# Shaping a nanobody against a DUF1508 domain-containing protein

Target, a DUF1508 domain-containing protein: MTARKKAKPLPGAITTQKRNDGAGWSWRWLSNKGNVHFHPGPFPTTTAARAAARKWVRDKVLREAPGDDE

Starting nanobody binder, numbered sequentially along its chain: EVQLVESGGGLVQAGGSLRLFCAASGFTLSSYFVAWLRQAPGKRREWVAYIDTDGSTGYADSVRDRFTISRDNAKNTVSLQMNSLKPEDTAIYFCAAYPPPVTPGGPSSDKKAHWGQGTQVTVSS

Folding the sequences together gives this model.
Amino acid sequence: MTARKKAKPLPGAITTQKRNDGAGWSWRWLSNKGNVHFHPGPFPTTTAARAAARKWVRDKVLREAPGDDE
Amino acid sequence: EVQLVESGGGLVQAGGSLRLFCAASGFTLSSYFVAWLRQAPGKRREWVAYIDTDGSTGYADSVRDRFTISRDNAKNTVSLQMNSLKPEDTAIYFCAAYPPPVTPGGPSSDKKAHWGQGTQVTVSS
């Protein structure tokens, strides 16, 4: 978590979707190169889903494990 | 047979406009998350715009307010209106369609996206 300073914009794009079973929300991340990573949730709100996605993307970048998503 | 085909690229002067089209055959594009990406010479491919199945859209910061993505379900197409073009917009533009989730409430299919062959956009100063 980079609460001490404003974080740089995360790569890619995060989207959220209402789950087909109505149990909450899922998220998708589109990488800069066009790969997609999906998390089924359920998250209780779009805000919660988006926050979880941002954390996941930051953790991926901080681990510097390229190729898993590309 | 499944195909995505881009069209509408070409040479345009800075400040000009182009409209790109992404047409699908063999599948229904309205069920797909669709993105435009571009790759400039010597640079990595980068996402440019997306449109989700619910009609929500998003744009990379470099193109926000200049580009507009839209979906025409009746024609089975997605388009990218590009206004106020700059030389740095010069690139090969690709559309990609990503399969929907295969199970209710379950994980999305990470099956391979459908990609077009790309269309060249060249913006001269």
């Amino acid at each position: 978590m980079t609460a001490r300073k404003k974080a740089k914009p995360l790569p890619g794009a995060i989207t959220t979707q209402k789950r087909n079973d109505g149990a909450g929300w899922s998220w998708r991340w589109l990488s800069n190169k066009g790969n997609v990573h999906f998390h089924p949730g359920p998250f209780p709100t779009t805000t919660a889903a988006r926050a979880a996605a941002r954390k996941w993307v930051r953790d991926k970048v901080l681990r510097e494990a390229p190729g898993d998503d590309e | 047979e499944v195909q995505l085909v881009e069209s509408g690229g070409g040479l345009v002067q800075a400040g000009g406009s182009l409209r790109l089209f992404c047409a699908a055959s063999g599948f229904t594009l309205s069920s797909y998350f669709v993105a435009w990406l571009r790759q400039a010479p010597g640079k990595r491919r980068e996402w440019v715009a997306y449109i989700d199945t619910d009609g929500s859209t998003g744009y990379a910061d470099s193109v926000r307010d200049r580009f507009t993505i839209s979906r025409d379900n009746a024609k089975n197409t997605v388009s990218l209106q590009m206004n106020s073009l700059k030389p740095e917009d010069t690139a090969i533009y690709f559309c990609a369609a990503y399969p929907p989730p295969v199970t209710p409430g379950g994980p999305s299919s990470d099956k391979k996206a459908h990609w077009g062959q790309g269309t060249q956009v060249t913006v001269s100063s």

All structures and binding outcomes here are computed predictions, not laboratory measurements.

## CDR3 and the target strand

Trial 1. Binder Ser108 grazes target Phe38, and binder Lys111 has no lasting contact. Phenylalanine in place of Ser108 and isoleucine in place of Lys111: keep or toss?

Result: Keep; predicted binding improves, making this the baseline. Phe108 rests against target His37 and His39, and Ile111 against target Val36 and Phe38. New backbone hydrogen bonds join binder Ile111 to Val36 and binder Ser109 to Phe38, suggesting that CDR3 now pairs with the target strand.

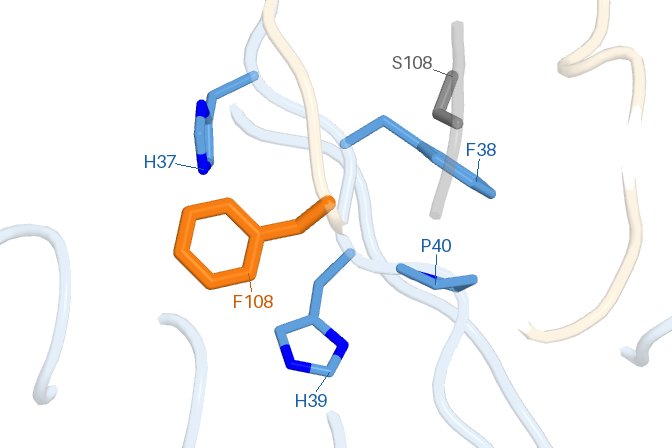
Phenylalanine (orange) in place of Ser108 (gray), with target His37 through Pro40 in blue. Here and below, any dashes link polar atoms that lie close in one sampled model; some don't hold up in repeat predictions, and the text doesn't count them.

## Aromatic contacts and the surrounding loops

Trial 2. Binder Tyr50 covers target Ala13 and Thr15, Tyr98 contacts target Gly34 and Val36, and Pro107 skims target Pro40. Would histidine in place of both Tyr50 and Pro107, with phenylalanine in place of Tyr98, improve on the baseline?

Result: No, a large predicted step backward, with no reliable binding arrangement. Phenylalanine lacks the hydroxyl for Tyr98's hydrogen bond to the Gly34 backbone, one possible cause.

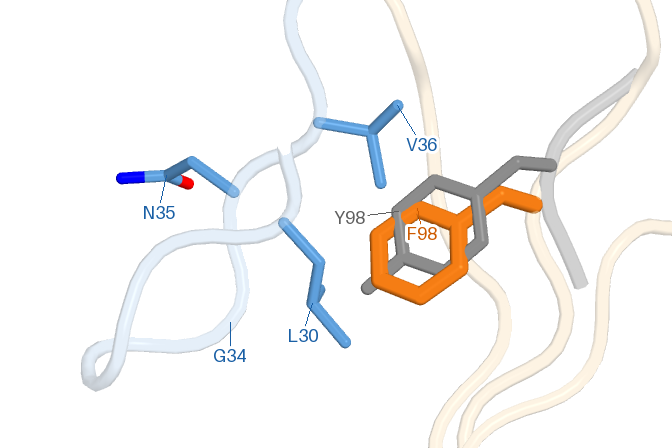
Phenylalanine in place of Tyr98, near target Gly34 and Val36.

Trial 3. Binder Phe33 lies against target Arg28, Leu30 and Val36, while Asp52 hydrogen-bonds to target Thr15 and forms a salt bridge with Arg28. Do tyrosine in place of Phe33 and lysine in place of Asp52 make a weaker or stronger partner?

Result: Much weaker, the prediction suggests, and its placement is uncertain. Lysine may repel Arg28, and tyrosine's hydroxyl may fit poorly.

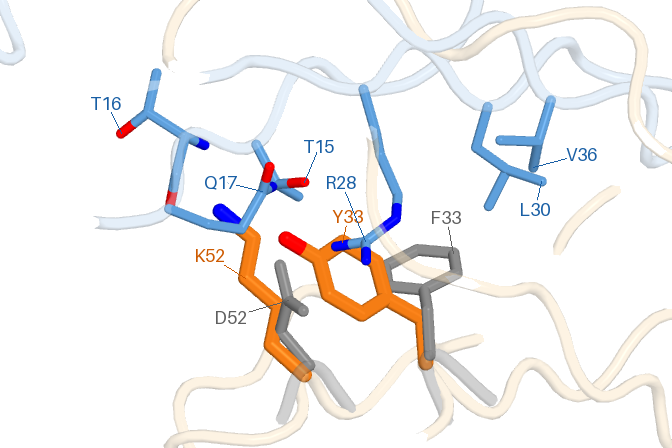
Tyrosine in place of Phe33 and lysine in place of Asp52, around target Arg28.

Trial 4. Consider threonine in place of Phe33 and glutamine in place of Tyr98, replacing two rings that meet target Val36. Does this raise, lower or preserve binding?

Result: It sharply lowers predicted binding, leaving no dependable pose. These smaller polar residues probably cannot replace the rings' nonpolar surface.

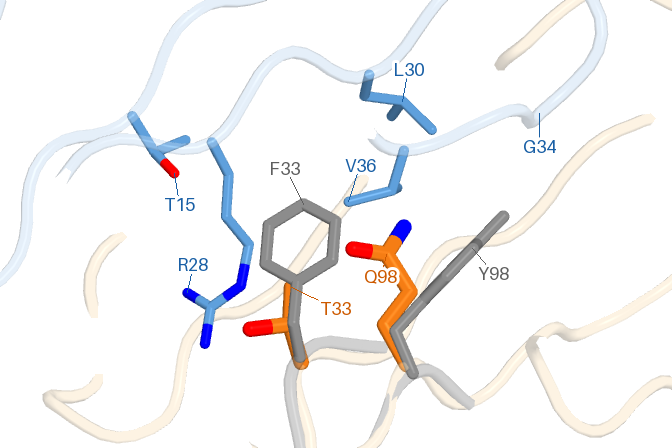
Threonine in place of Phe33 and glutamine in place of Tyr98, near target Leu30 and Val36.

Trial 5. Binder Tyr98 hydrogen-bonds to target Gly34, Asp110 to target His37, and Ile111 to target Val36. What is the likely effect of threonine in place of Tyr98, phenylalanine in place of Asp110 and alanine in place of Ile111?

Result: A large expected loss in binding. The binder sits differently: Thr98 loses steady contact, Phe110 takes over the backbone bond to Val36, and Ala111 meets target Asn35. Shrinking two anchors may let CDR3 slip.

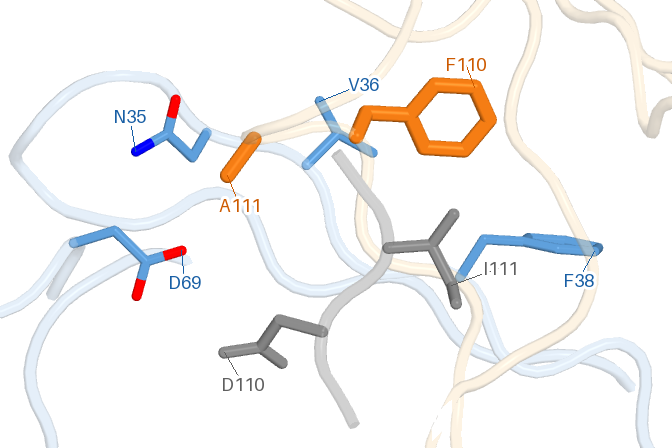
Phenylalanine in place of Asp110 and alanine in place of Ile111, beside target Asn35 and Val36.

Trial 6. Binder Asp52 engages target Thr15 and Arg28, Pro101 touches target Phe38, and Asp110 bonds to target His37. Do proline in place of Asp52, tyrosine in place of Pro101 and asparagine in place of Asp110 improve recognition?

Result: No, modelled recognition worsens greatly. Tyr101 retains Phe38 and adds a hydrogen bond to target Arg19, and Asn110 still bonds to His37. Pro52 only brushes Thr15, so its lost polar contacts are the likeliest cause.

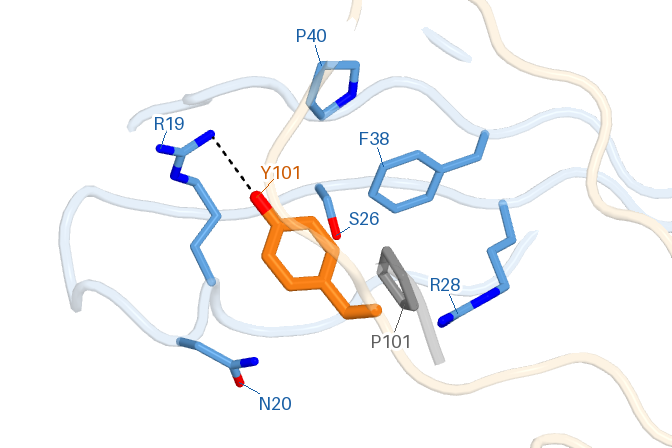
Tyrosine in place of Pro101, near target Arg19 and Phe38.

Trial 7. Binder Pro101 meets target Phe38, Gly105 has no stable contact, and Asp110 bonds to target His37. Tryptophan in place of Pro101, glutamine in place of Gly105 and isoleucine in place of Asp110: keep or toss?

Result: Either; predicted binding is about the same, and the baseline stays. Trp101 keeps Phe38, Gln105 remains free, and Ile110 leans on His37, perhaps offsetting the lost hydrogen bond. Binder Trp47 also loses its backbone bond to target Asn32.

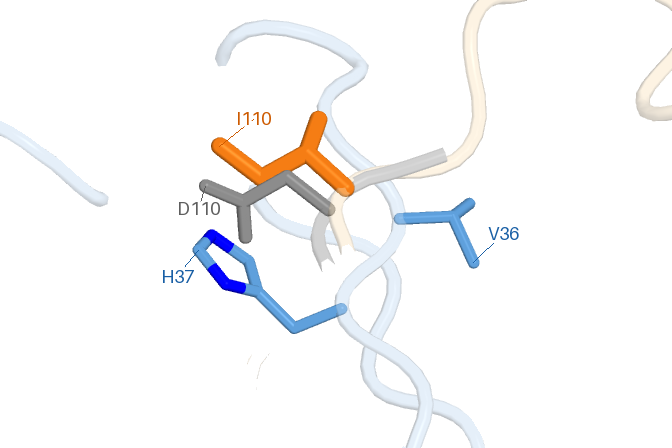
Isoleucine in place of Asp110, beside target Val36 and His37.

Trial 8. Binder Phe33 and Ile111 both touch target Val36, among other residues. Would serine in place of Phe33 and valine in place of Ile111 be an improvement?

Result: No, a major predicted setback, without a trustworthy pose. Valine removes just one carbon, so the missing ring seems the greater loss.

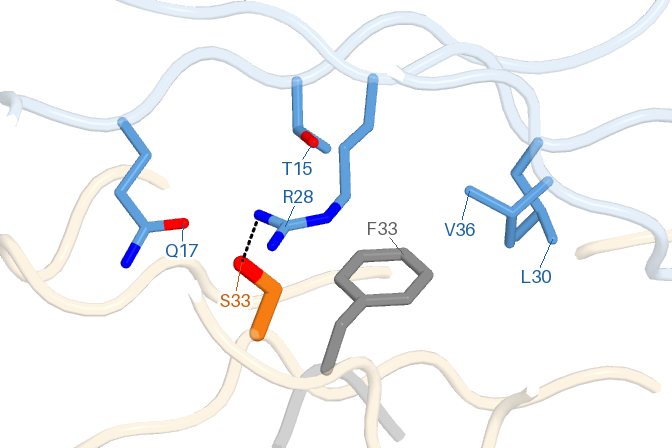
Serine in place of Phe33, near target Arg28, Leu30 and Val36.

Trial 9. Binder Phe33 and Asp52 share target Arg28, while Phe108 covers target His37 and His39. Do isoleucine in place of Phe33, glutamate in place of Asp52 and glycine in place of Phe108 give a weaker or stronger partner?

Result: Far weaker, as modelled. Losing two rings may matter, but the complex is too uncertain to show why.

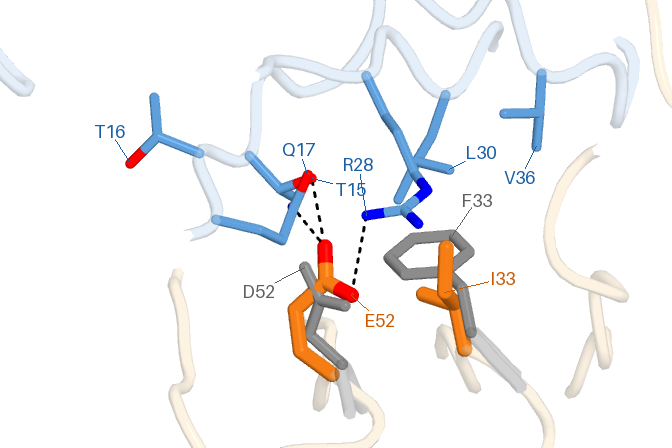
Isoleucine in place of Phe33 and glutamate in place of Asp52, near target Thr15 and Arg28.

Trial 10. Consider methionine in place of Tyr98, which bonds to target Gly34, and isoleucine in place of Gly106, which grazes target Pro40. Does binding rise, fall or hold?

Result: Computed binding falls steeply, and no convincing pose emerges. Methionine lacks tyrosine's ring and hydroxyl, though replacing glycine could also strain the loop.

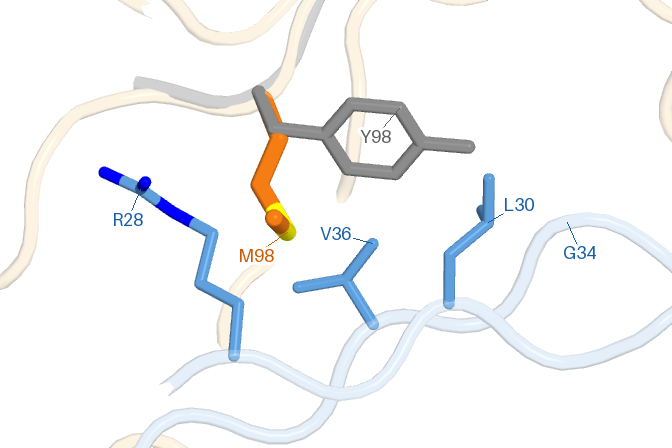
Methionine in place of Tyr98, near target Gly34 and Val36.

## CDR2 and CDR3 across the target's strands

Trial 11. Binder Asp52 pairs with target Thr15 and Arg28, and Phe108 lies against target His37 and His39. What is the likely effect of asparagine in place of Asp52 and glutamine in place of Phe108?

Result: A predicted gain in binding, and both mutations enter the baseline. Asn52 hydrogen-bonds to target Gln17 and Arg28, while Gln108 hydrogen-bonds to His37 and still touches His39. Neutral amides appear to suit these polar patches, though neither can be credited alone.

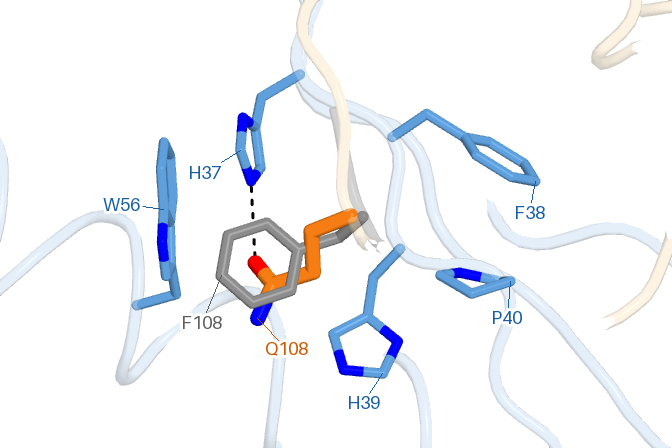
Glutamine in place of Phe108, beside target His37 and His39.

Trial 12. Binder Tyr98 and Ser109 hydrogen-bond to the target backbone at Gly34 and Phe38, respectively. Do methionine in place of Tyr98 and aspartate in place of Ser109 improve recognition?

Result: No, predicted recognition is far worse, with the placement unresolved. A second setback involving Met98 casts suspicion on it, without clearing Asp109.

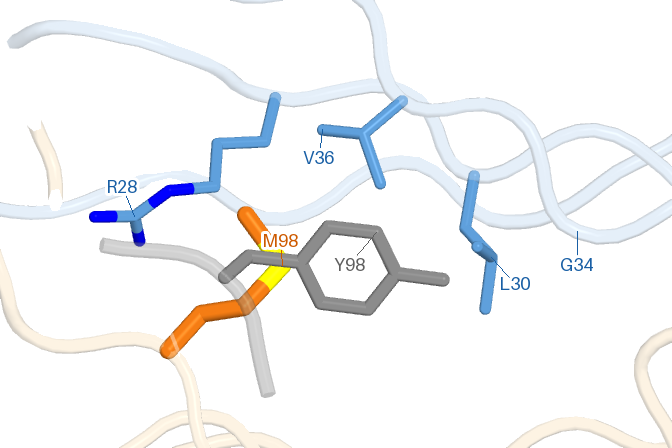
Methionine in place of Tyr98, with target Leu30, Gly34 and Val36.

Trial 13. Binder Asn52 bonds to target Gln17 and Arg28, and Tyr98 to target Gly34. Aspartate in place of Asn52 and leucine in place of Tyr98: keep or toss?

Result: Toss; computed binding worsens greatly, with no credible pose. Earlier baselines accommodate Asp52, so losing tyrosine is the likelier cause.

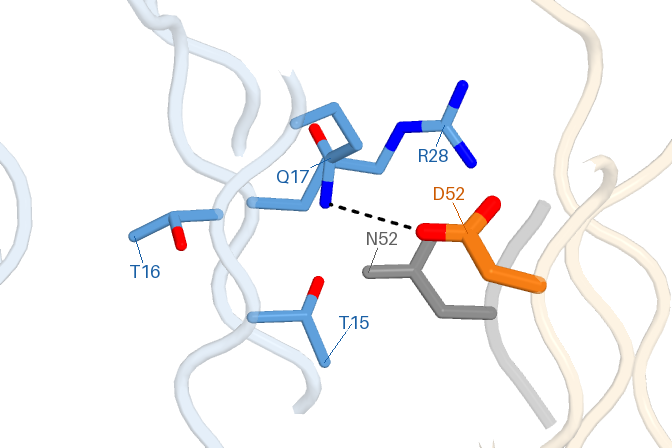
Aspartate in place of Asn52, near target Gln17 and Arg28.

Trial 14. Binder Thr53 just reaches target Gln17, and Asp110 hydrogen-bonds to target His37. Would phenylalanine in place of Thr53 and leucine in place of Asp110 improve on the baseline?

Result: No, a predicted step backward. Phe53 settles against Gln17 and Leu110 against target Asn35 and His37, while binder Leu37 loses contact with target Lys33. Since trial 7 tolerates a nonpolar residue at 110, the contacts offer no clear explanation.

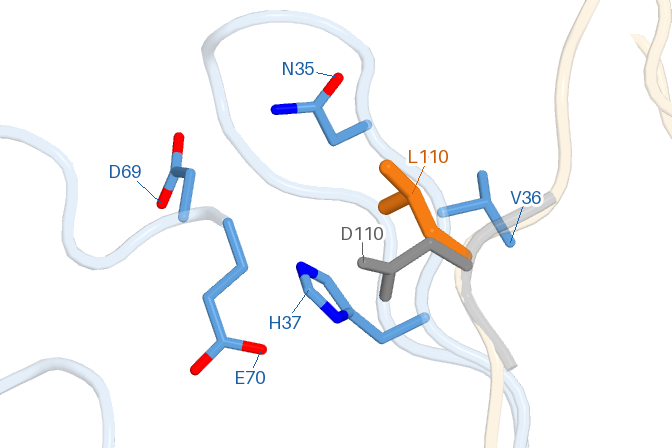
Leucine in place of Asp110, beside target Asn35 and His37.

## CDR1 and CDR3 around target Leu30 and Val36

Trial 15. Binder Phe33 now covers target Thr15, Arg28 and Leu30, and Ile111 meets target Val36 and Phe38. Do leucine in place of Phe33 and methionine in place of Ile111 make a weaker or stronger partner?

Result: Much weaker by prediction, with no reliable arrangement. Both replacements are hydrophobic, suggesting that shape matters too.

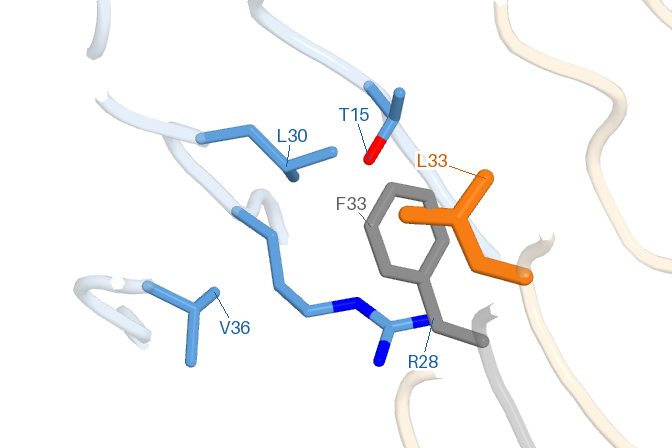
Leucine in place of Phe33, near target Thr15, Arg28 and Leu30.

Trial 16. Binder Gly105 skims target Arg19 and Pro40, while Ser109 and Ile111 make backbone bonds to target Phe38 and Val36. Consider aspartate in place of Gly105, glycine in place of Ser109 and valine in place of Ile111. Do they raise, lower or preserve binding?

Result: They raise predicted binding and join the baseline. Both backbone bonds persist, and Asp105 remains peripheral. Binder Tyr50 gains contact with target Leu30, but Val111 no longer reaches Phe38, and binder Asn52 loses its bond to target Arg28. These mixed shifts leave the gain unexplained.

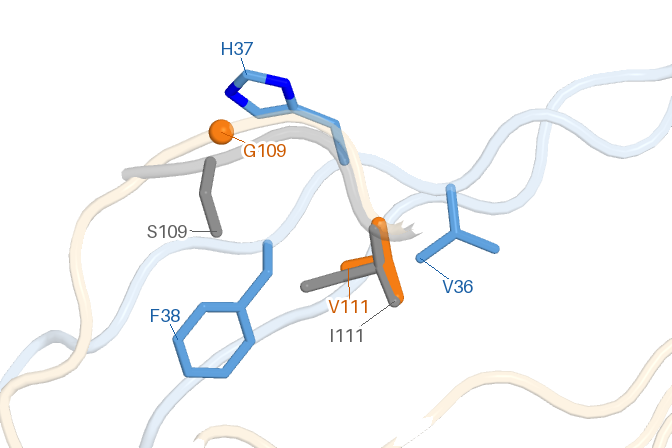
Glycine in place of Ser109 and valine in place of Ile111, along target Val36 through Phe38.

Trial 17. Binder Phe33 covers target Thr15, Arg28 and Leu30, Asp105 brushes target Arg19 and Pro40, and Gly109 bonds to target Phe38. What is the likely effect of tyrosine in place of Phe33, valine in place of Asp105 and serine in place of Gly109?

Result: A large predicted loss in binding, with no dependable pose. Ser109 appears in earlier baselines and position 105 is peripheral, so Tyr33 is the main suspect.

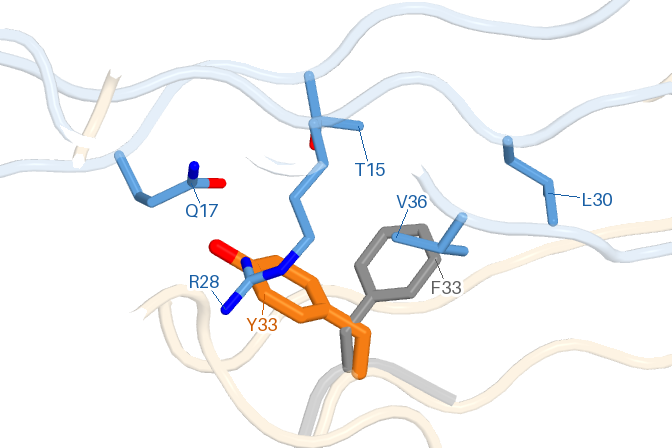
Tyrosine in place of Phe33, near target Thr15, Arg28 and Leu30.

## What the target wants

The best design, from trial 16, is predicted to bind far better than the start: EVQLVESGGGLVQAGGSLRLFCAASGFTLSSYFVAWLRQAPGKRREWVAYINTDGSTGYADSVRDRFTISRDNAKNTVSLQMNSLKPEDTAIYFCAAYPPPVTPDGPQGDVKAHWGQGTQVTVSS

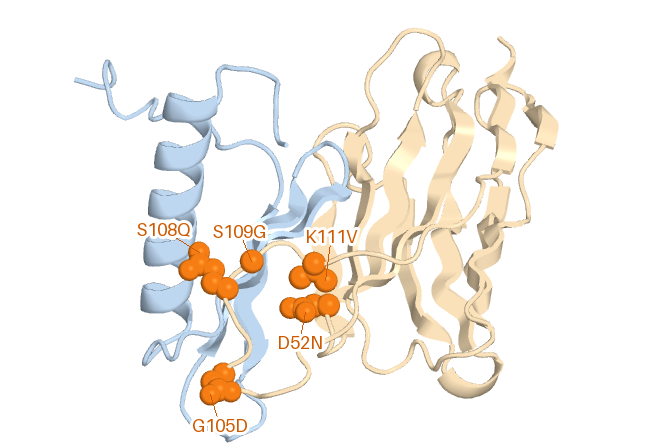
The final complex, with the target pale blue, the binder pale orange and side chains that differ from the start as orange spheres.

The predictions favor binder Phe33 over target Thr15, Arg28 and Leu30, and binder Tyr98 against target Gly34 and Val36, hydrogen-bonded to the Gly34 backbone. Every variant replacing either fares far worse, though always alongside other mutations. Binder Trp47, Tyr50 and Trp115 extend this aromatic surface, and Arg45 bonds to the backbone of target Lys33.

They also favor backbone pairing of binder positions 109 and 111 with target Phe38 and Val36, using a small residue at 109 and valine or isoleucine at 111. Hydrogen-bonding side chains suit 52 and 108, with asparagine and glutamine the preferred pair, while 101, 105 and 110 allow some variety. The predictions argue against replacing Phe33 or Tyr98, even conservatively, and more tentatively against lysine or proline at 52.